# An antibody Fv against a helix-turn-helix regulator

The surface this antibody covers combines helices and loops, with charged and hydrophobic side chains close together. It belongs to a helix-turn-helix transcriptional regulator from Bacillales, possibly just one domain. All structures and binding outcomes here come from computation, not measurement.

Target: MKNEALITARKNNGLTQEKLALKLEYSKATVSNWENGYSNPSLSDAFKVSEILNEDINVLFSDLKVQVQCTSSFLSNSEAI

Starting design: VH: EVQLVESGGGLVQPGGSLRLSCAASGFTLSSRNMHWVRQAPGKGLEWVSAILPLTGSTYYADSVKGRFTISRDNSKNTLYLQMNSLRAEDTAVYYCARGMSNYFTRSRGLDVWGQGTLVTVSS VL: DIQMTQSPSSLSASVGDRVTITCQASQDIRKYLNWYQQKPGKAPKLLIYDASKLQTGVPSRFSGSGSGTDFTFTISSLQPEDIATYYCQQSNNYPFTFGQGTKVEIK

Computed backbone of the complex, before any changes:
Amino acid sequence: MKNEALITARKNNGLTQEKLALKLEYSKATVSNWENGYSNPSLSDAFKVSEILNEDINVLFSDLKVQVQCTSSFLSNSEAI
Amino acid sequence: EVQLVESGGGLVQPGGSLRLSCAASGFTLSSRNMHWVRQAPGKGLEWVSAILPLTGSTYYADSVKGRFTISRDNSKNTLYLQMNSLRAEDTAVYYCARGMSNYFTRSRGLDVWGQGTLVTVSS
Amino acid sequence: DIQMTQSPSSLSASVGDRVTITCQASQDIRKYLNWYQQKPGKAPKLLIYDASKLQTGVPSRFSGSGSGTDFTFTISSLQPEDIATYYCQQSNNYPFTFGQGTKVEIK
């Protein structure tokens, strides 16, 4: 199943798959596989993609929603330092 | 208390270079998206650049791309703007600003600003 | 790049008047629109984010609304301390962009 939210967010940022992959230090094929549903990013990579595309992680990667809520509490606490 | 203090502005000739500094206190600079915004005398605000906390990815306005470099030194809690090949139209007050969003949330408003530092590019 | 167009460029109003400023985006920015106040010689101050959410410490006479491409900023009852220039700014996509500003004066 294609990840249409990821494809749309990338295009709205004016990025090709190759340019997004370069920002992540990955191959174009990795980004293509994420977009086509052949693989899912790790939680760490999902955070990086969400930051680069300026979009909420649960919008881009809806199947990670429960994990992001738990991680969200941890990251918020570290900001206080 | 959260503060941002810019420094390094001054008078420079066209084609010259200048490095601006922004010292952050009251928060960890690398935990937030950080921005430079400029304002030419008597003119409006123009967004210049950003650096993102997690990836270190950088973004630039088209007007400065290839000439300006945003960077940070996390050990000094300081943001920088290296400005090369300066032009008269780069004359402005330069503000550093902090994004209100943390790592995993998208960028929103700029909630903390410094008082600015003046850069004048004149023959 | 997303262009932001503010209207009007300047206005004069009396104390107690309702003041309305509009901001139009050249493309859909959903709700990711911020409003700033800048008094002469000072840095900008964030008033509103996500189109309608009031920043902490901002008086309730300030409000914002809109989504998509058309946004409105309102001062329900203008006060003397509200003399400033107001800017909208989109944070939907990099590069972020500001409107041209609206200068608000008291008659």
């Amino acid at each position: 199943m294609k990840n249409e939210a990821l494809i749309t967010a990338r295009k709205n940022n004016g990025l090709t798959q190759e340019k997004l992959a370069l920002k992540l230090e990955y191959s174009k094929a990795t980004v293509s596989n994420w977009e086509n549903g052949y693989s899912n990013p790790s939680l760490s990579d999902a955070f990086k993609v969400s930051e680069i595309l300026n979009e909420d992680i649960n919008v881009l990667f809806s199947d990670l929603k429960v994990q992001v809520q738990c991680t969200s509490s941890f990251l918020s606490n570290s900001e206080a330092i | 208390e959260v503060q941002l203090v810019e420094s390094g502005g001054g008078l420079v000739q066209p084609g010259g270079s200048l490095r601006l500094s922004c010292a952050a206190s009251g928060f960890t600079l690398s935990s937030r998206n950080m921005h430079w915004v400029r304002q030419a005398p008597g003119k409006g605000l123009e967004w210049v650049s950003a650096i993102l906390p997690l990836t270190g990815s950088t973004y630039y306005a088209d007007s400065v791309k290839g000439r300006f470099t945003i960077s940070r030194d996390n050990s000094k809690n300081t943001l920088y703007l290296q400005m090369n090949s300066l032009r008269a139209e780069d004359t402005a007050v330069y503000y550093c600003a902090r994004g209100m969003s943390n790592y995993f949330t998208r960028s929103r408003g700029l909630d903390v600003w410094g008082q600015g530092t003046l850069v004048t590019v004149s023959s | 790049d997303i262009q932001m167009t503010q209207s009007p460029s300047s206005l004069s109003a009396s104390v107690g008047d309702r003041v309305t400023i509009t901001c139009q985006a050249s493309q859909d920015i959903r709700k990711y629109l911020n409003w700033y106040q800048q008094k002469p010689g000072k840095a900008p101050k964030l008033l509103i984010y996500d189109a309608s959410k009031l920043q902490t410490g901002v008086p309730s006479r300030f409000s914002g609304s809109g989504s998509g491409t058309d946004f409105t900023f309102t001062i329900s009852s203008l006060q003397p301390e509200d003399i400033a220039t107001y800017y909208c700014q989109q944070s939907n996509n990099y590069p972020f962009t500001f409107g041209q500003g609206t200068k608000v004066e008291i008659k």

H: and L: mark the antibody's heavy and light chains, each numbered sequentially; unprefixed residues are the target's. Each variant is compared with the parent sequence, the best design so far.

## Around the E51 helix

What happens to binding with H:Y103V + L:S91H + L:N92Q?

Result: Predicted binding stays put. H:V103 loses the tyrosine's contact with L75, and both light-chain positions lose backbone hydrogen bonds to N54. A new bond from the H:R106 backbone to N54 may compensate.

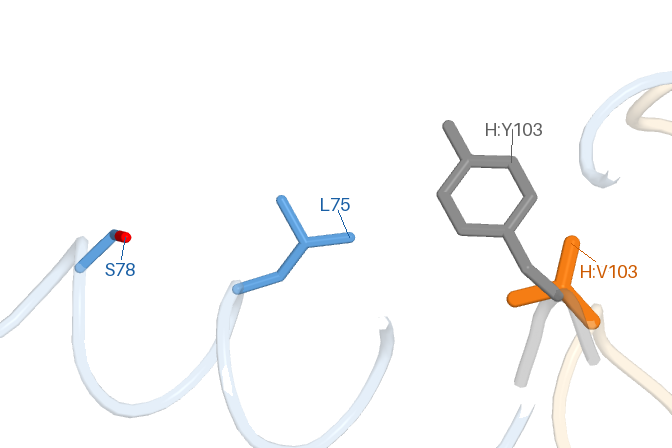
H:Y103V near L75 and S78, with the old side chain gray, the new one orange and the target's residues blue. The close-ups each come from a single predicted structure, whose polar contacts are dashed; some don't hold up in repeat predictions, and the text doesn't count them.

What does H:T55S + L:Y32R do to binding?

Result: Nothing, by prediction. Serine keeps threonine's hydrogen bonds to E51 and contacts with K48 and I52. In CDR-L1, arginine adds a salt bridge to E55 and a bond to the N54 backbone, without net benefit.

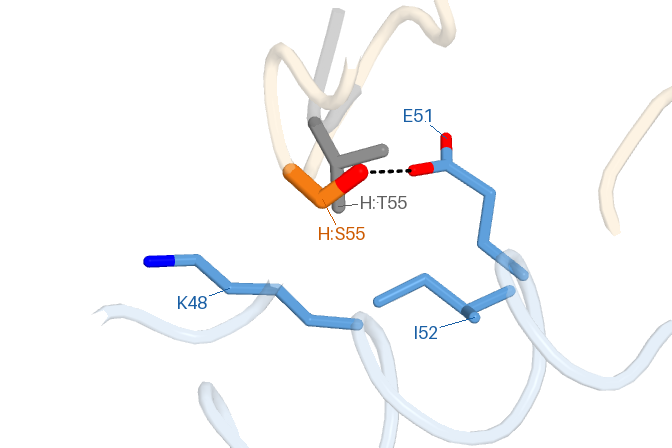
H:T55S beside K48, E51 and I52.

True or false: does H:L52S + L:R30S boost affinity?

Result: False; predicted affinity falls sharply. The changes remove a leucine resting against E51 and an arginine paired with E55. The variant cannot be placed reliably, so its contacts are unknown.

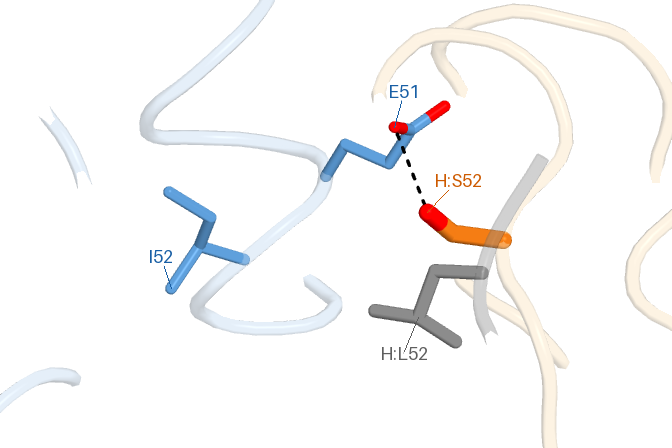
H:L52S with E51 and I52.

Is H:S57N + H:Y103D a better binder than the parent sequence?

Result: No, it is predicted to be poorer. The hydrogen bond from H:57 to K23 disappears, H:103 leaves L75, and the antibody shifts. Aspartate probably suits that hydrophobic neighborhood badly.

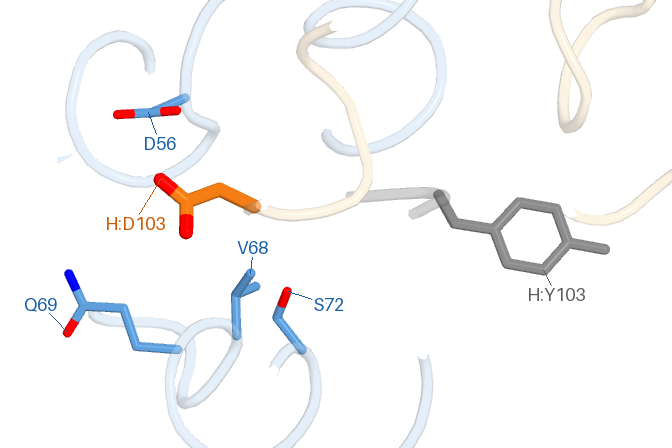
H:Y103D near V68, Q69 and S72, with the old binder overlaid on the new pose.

How does H:S57L + H:Y103L + L:Y32R affect affinity?

Result: Predicted affinity increases, and this becomes the parent sequence. H:L57 trades the K23 bond for packing against I52, H:L103 meets F47, and L:R32 again engages N54 and E55. Since the arginine brought no net gain earlier, the leucines' hydrophobic contacts plausibly contribute.

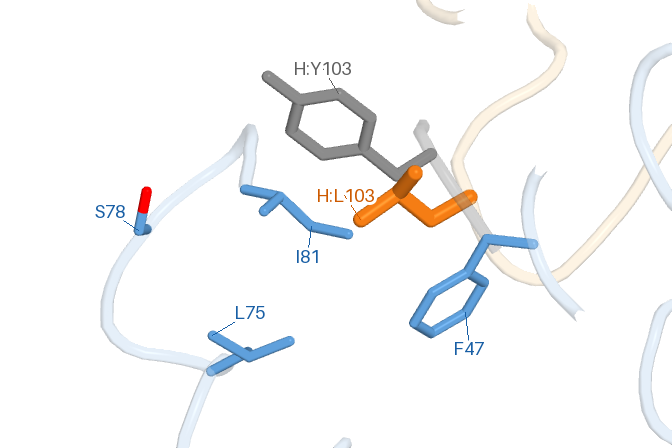
H:Y103L among F47, L75 and I81.

What happens to binding if H:P53A + H:G99E is introduced?

Result: Predicted binding increases, and both changes carry forward. H:A53 forms a backbone hydrogen bond to E51, where proline, lacking an amide hydrogen, only packed. H:99 has no stable contact before or after, so its share is unknown.

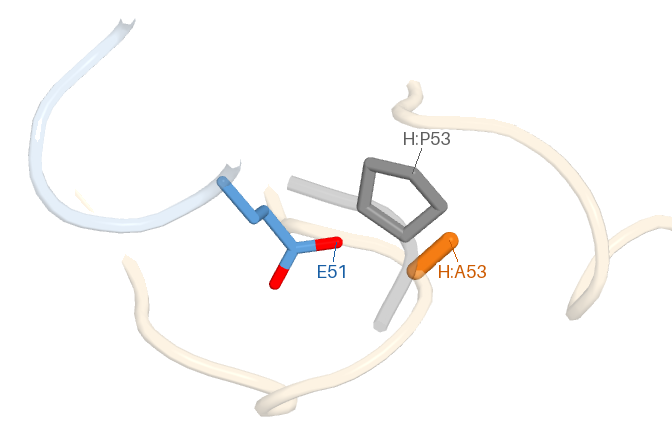
H:P53A beside E51.

Which word describes the effect of H:N33T + H:T55S on binding?

Result: Improvement, as modelled, making this the parent sequence. H:33 still only grazes E51, and H:55 keeps its contacts. Elsewhere, H:L103 reaches S72 and H:R108 hydrogen-bonds to N54, suggesting an indirect benefit.

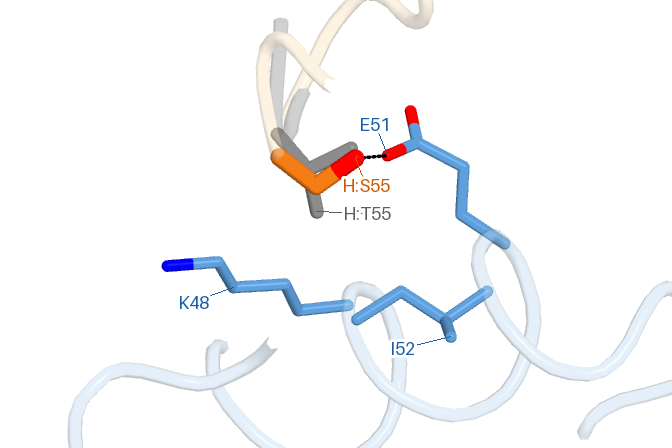
H:T55S against K48, E51 and I52.

## The N54–D56 loop

True or false: does H:S31D + L:R32Y raise affinity?

Result: False; predicted affinity goes down. Tyrosine gives up arginine's salt bridges to E55 and D56 and its N54 bond, while H:D31 loses serine's bond to the E79 backbone. The antibody shifts; either loss could be responsible.

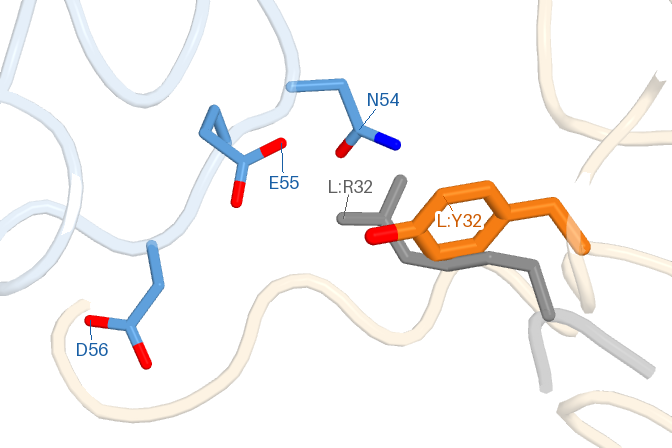
L:R32Y facing N54, E55 and D56.

Does H:A53E + H:R106P make a better binder?

Result: No, a far poorer one is predicted. H:E53 keeps its backbone bond but puts negative charge beside E51. In CDR-H3, H:R106 lay across E51, N54 and E55 and bonded to D56 through its backbone; proline retains only the E55 contact.

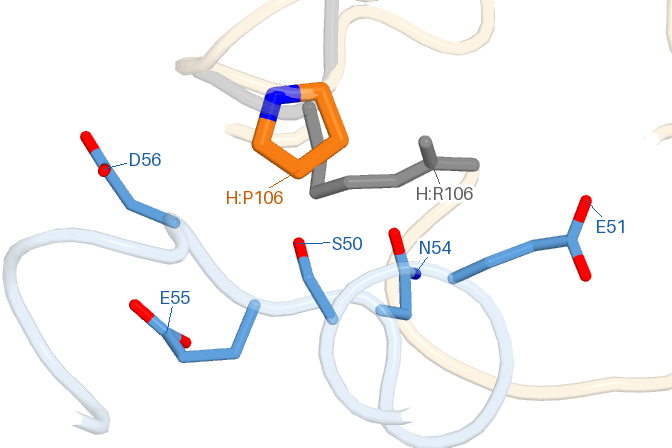
H:R106P with E51, N54, E55 and D56.

What is the effect of H:F27R + H:R106Y on affinity?

Result: Predicted affinity decreases greatly. Tyrosine covers the same three residues but loses the D56 bond and the positive charge, which probably matters on this acidic stretch. H:27 makes no lasting contact either way, though replacing phenylalanine could disturb CDR-H1.

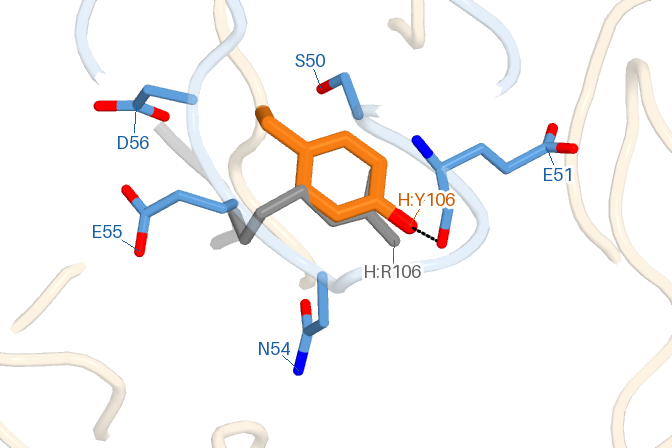
H:R106Y with E51, N54, E55 and D56.

## The surface facing CDR-H1 and CDR-H2

What happens to binding with H:S31D + H:L54F?

Result: Predicted binding decreases. Phenylalanine preserves leucine's contacts with F47, K48 and E51, while H:D31 again loses the E79 bond. Both variants carrying this aspartate decline, hinting that an acid near E79 is unwelcome.

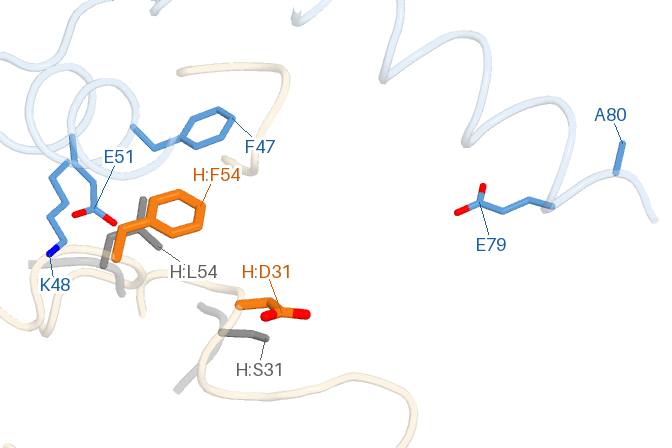
H:L54F and H:S31D with F47, K48, E51 and E79.

What does H:L57V + H:S101D do to binding?

Result: Decline is the prediction. Valine still touches K23 and I52, but H:D101 loses serine's faint contact with E79, and neighboring contacts with K48 and S72 lapse. Shorter reach or charge repulsion could explain it.

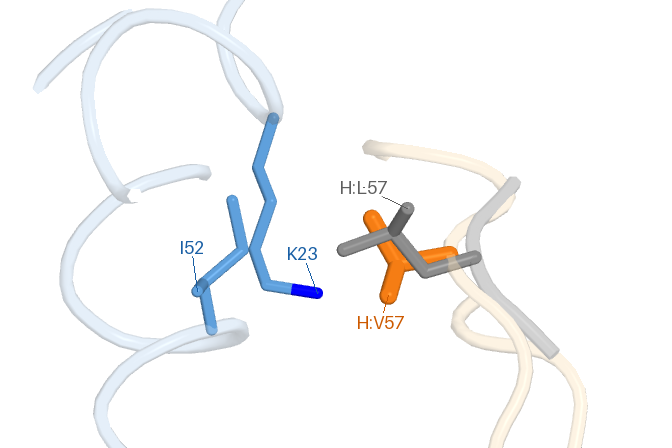
H:L57V beside K23 and I52.

True or false: does H:T28W + H:N102F boost affinity?

Result: False; predicted affinity drops steeply. Neither position had a stable contact. Now H:W28 brushes S78 and A80 and H:F102 meets F47, but contacts with K48, V68 and S72 vanish. The added bulk may unseat neighboring residues.

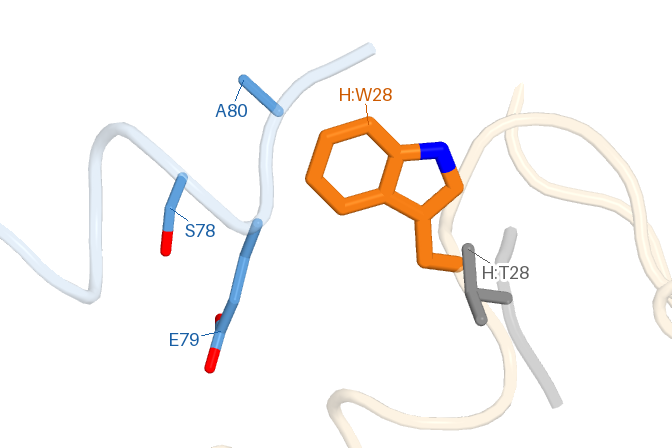
H:T28W near S78, E79 and A80.

Is H:T28P + H:L52P a better binder than the parent sequence?

Result: No, it is predicted to be weaker. H:28 stays off the target and H:52 still rests on E51, although H:S55 loses K48. These contacts explain little; proline may restrict the loops' shapes.

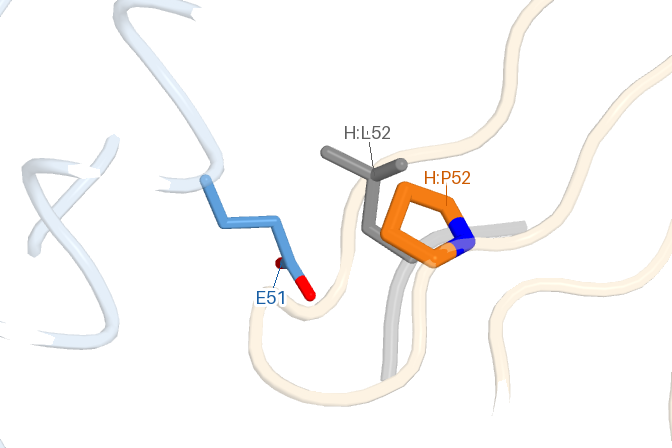
H:L52P beside E51.

## The F47–L75 patch and CDR-L3

How does H:L54V + H:L103I + L:S91I affect affinity?

Result: Predicted affinity decreases. H:V54 no longer reaches F47, and H:I103 loses S72. L:I91 keeps its backbone bond to N54, but L:R32 loses its E55 salt bridge. Side chains branched close to the backbone may fit less well here.

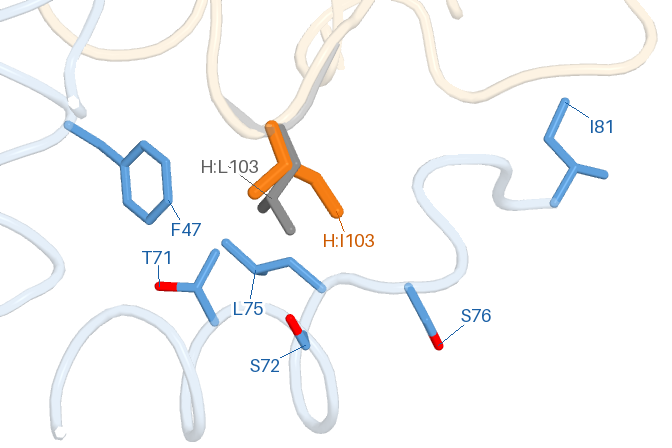
H:L103I among F47, S72 and L75.

What happens to binding if H:L103F + H:R108K is introduced?

Result: Predicted binding decreases sharply. H:F103 keeps F47 and L75 and exchanges S72 for I81. H:K108 touches N54 but lacks arginine's hydrogen bond, a plausible cost that this pair cannot isolate.

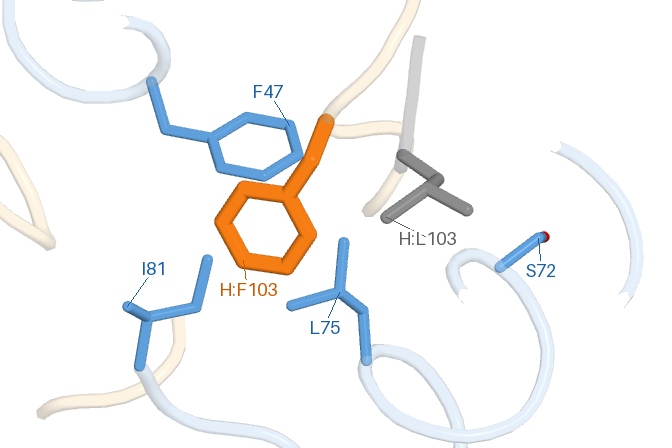
H:L103F among F47, S72, L75 and I81.

What consequence does H:S55T + H:L103Y have for binding?

Result: None is predicted, so the parent sequence stays. H:T55 matches serine's contacts. H:Y103 keeps F47 and L75, swaps S72 for S76 and bonds to the L75 backbone. A ring evidently can fit, which points toward H:R108K in the previous variant.

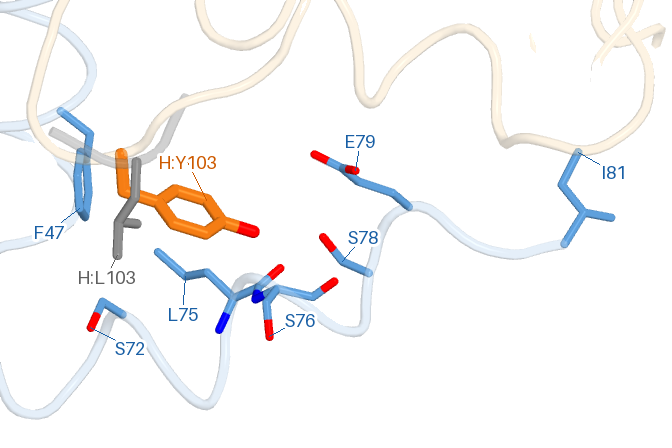
H:L103Y among F47, S72, L75 and S76.

True or false: does H:N102L + L:S91A + L:N92R raise affinity?

Result: False; predicted affinity goes far down. Both light-chain backbone bonds to N54 survive. H:L102 scarcely meets E51, while H:L103 loses F47 and H:R106 loses E51. As with phenylalanine, a hydrophobic H:102 may disturb CDR-H3.

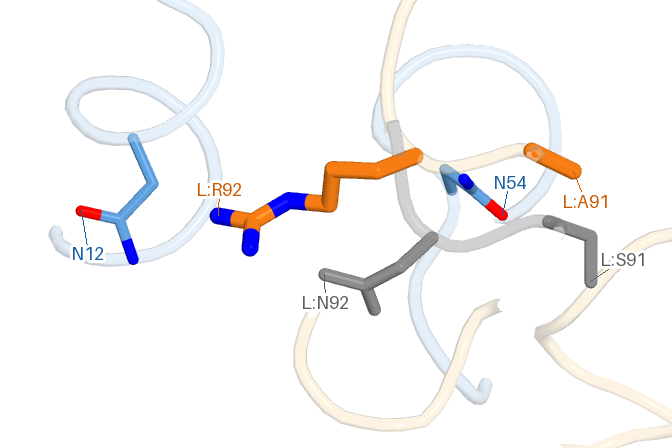
L:N92R and L:S91A with N12 and N54.

## What the target wants

The best design carries H:N33T + H:P53A + H:T55S + H:S57L + H:G99E + H:Y103L + L:Y32R and is predicted to bind far better than the start.

Final design: VH: EVQLVESGGGLVQPGGSLRLSCAASGFTLSSRTMHWVRQAPGKGLEWVSAILALSGLTYYADSVKGRFTISRDNSKNTLYLQMNSLRAEDTAVYYCAREMSNLFTRSRGLDVWGQGTLVTVSS VL: DIQMTQSPSSLSASVGDRVTITCQASQDIRKRLNWYQQKPGKAPKLLIYDASKLQTGVPSRFSGSGSGTDFTFTISSLQPEDIATYYCQQSNNYPFTFGQGTKVEIK

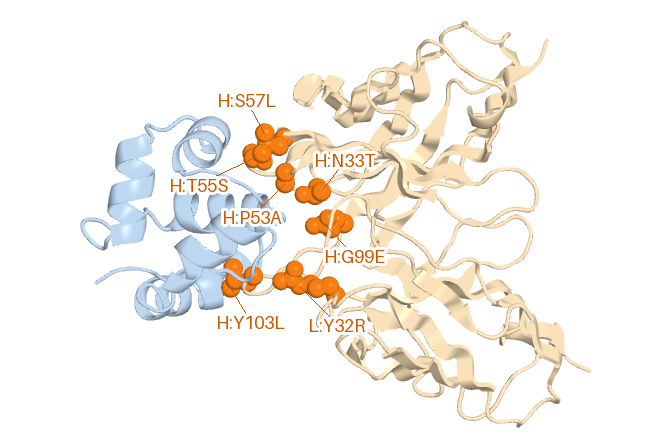
The final complex, target pale blue and binder pale orange, with side chains that differ from the start as orange spheres.

Most changes come in groups, so individual preferences are inferences. Along the E51 helix, the predictions favor backbone hydrogen bonds from H:53 through H:55, alanine at H:53, serine or threonine at H:55, and leucines at H:52, H:54 and H:57. The F47–L75 patch suits leucine or tyrosine at H:103.

At the acidic N54–D56 loop, they favor arginines at H:106, H:108, L:30 and L:32, supported by backbone bonds from L:91 and L:92 to N54. Serine at H:31 holds the E79 backbone.

The predictions argue against acids at H:31, H:53, H:101 and H:103, proline at H:52 or H:106, and large hydrophobic replacements for H:N102.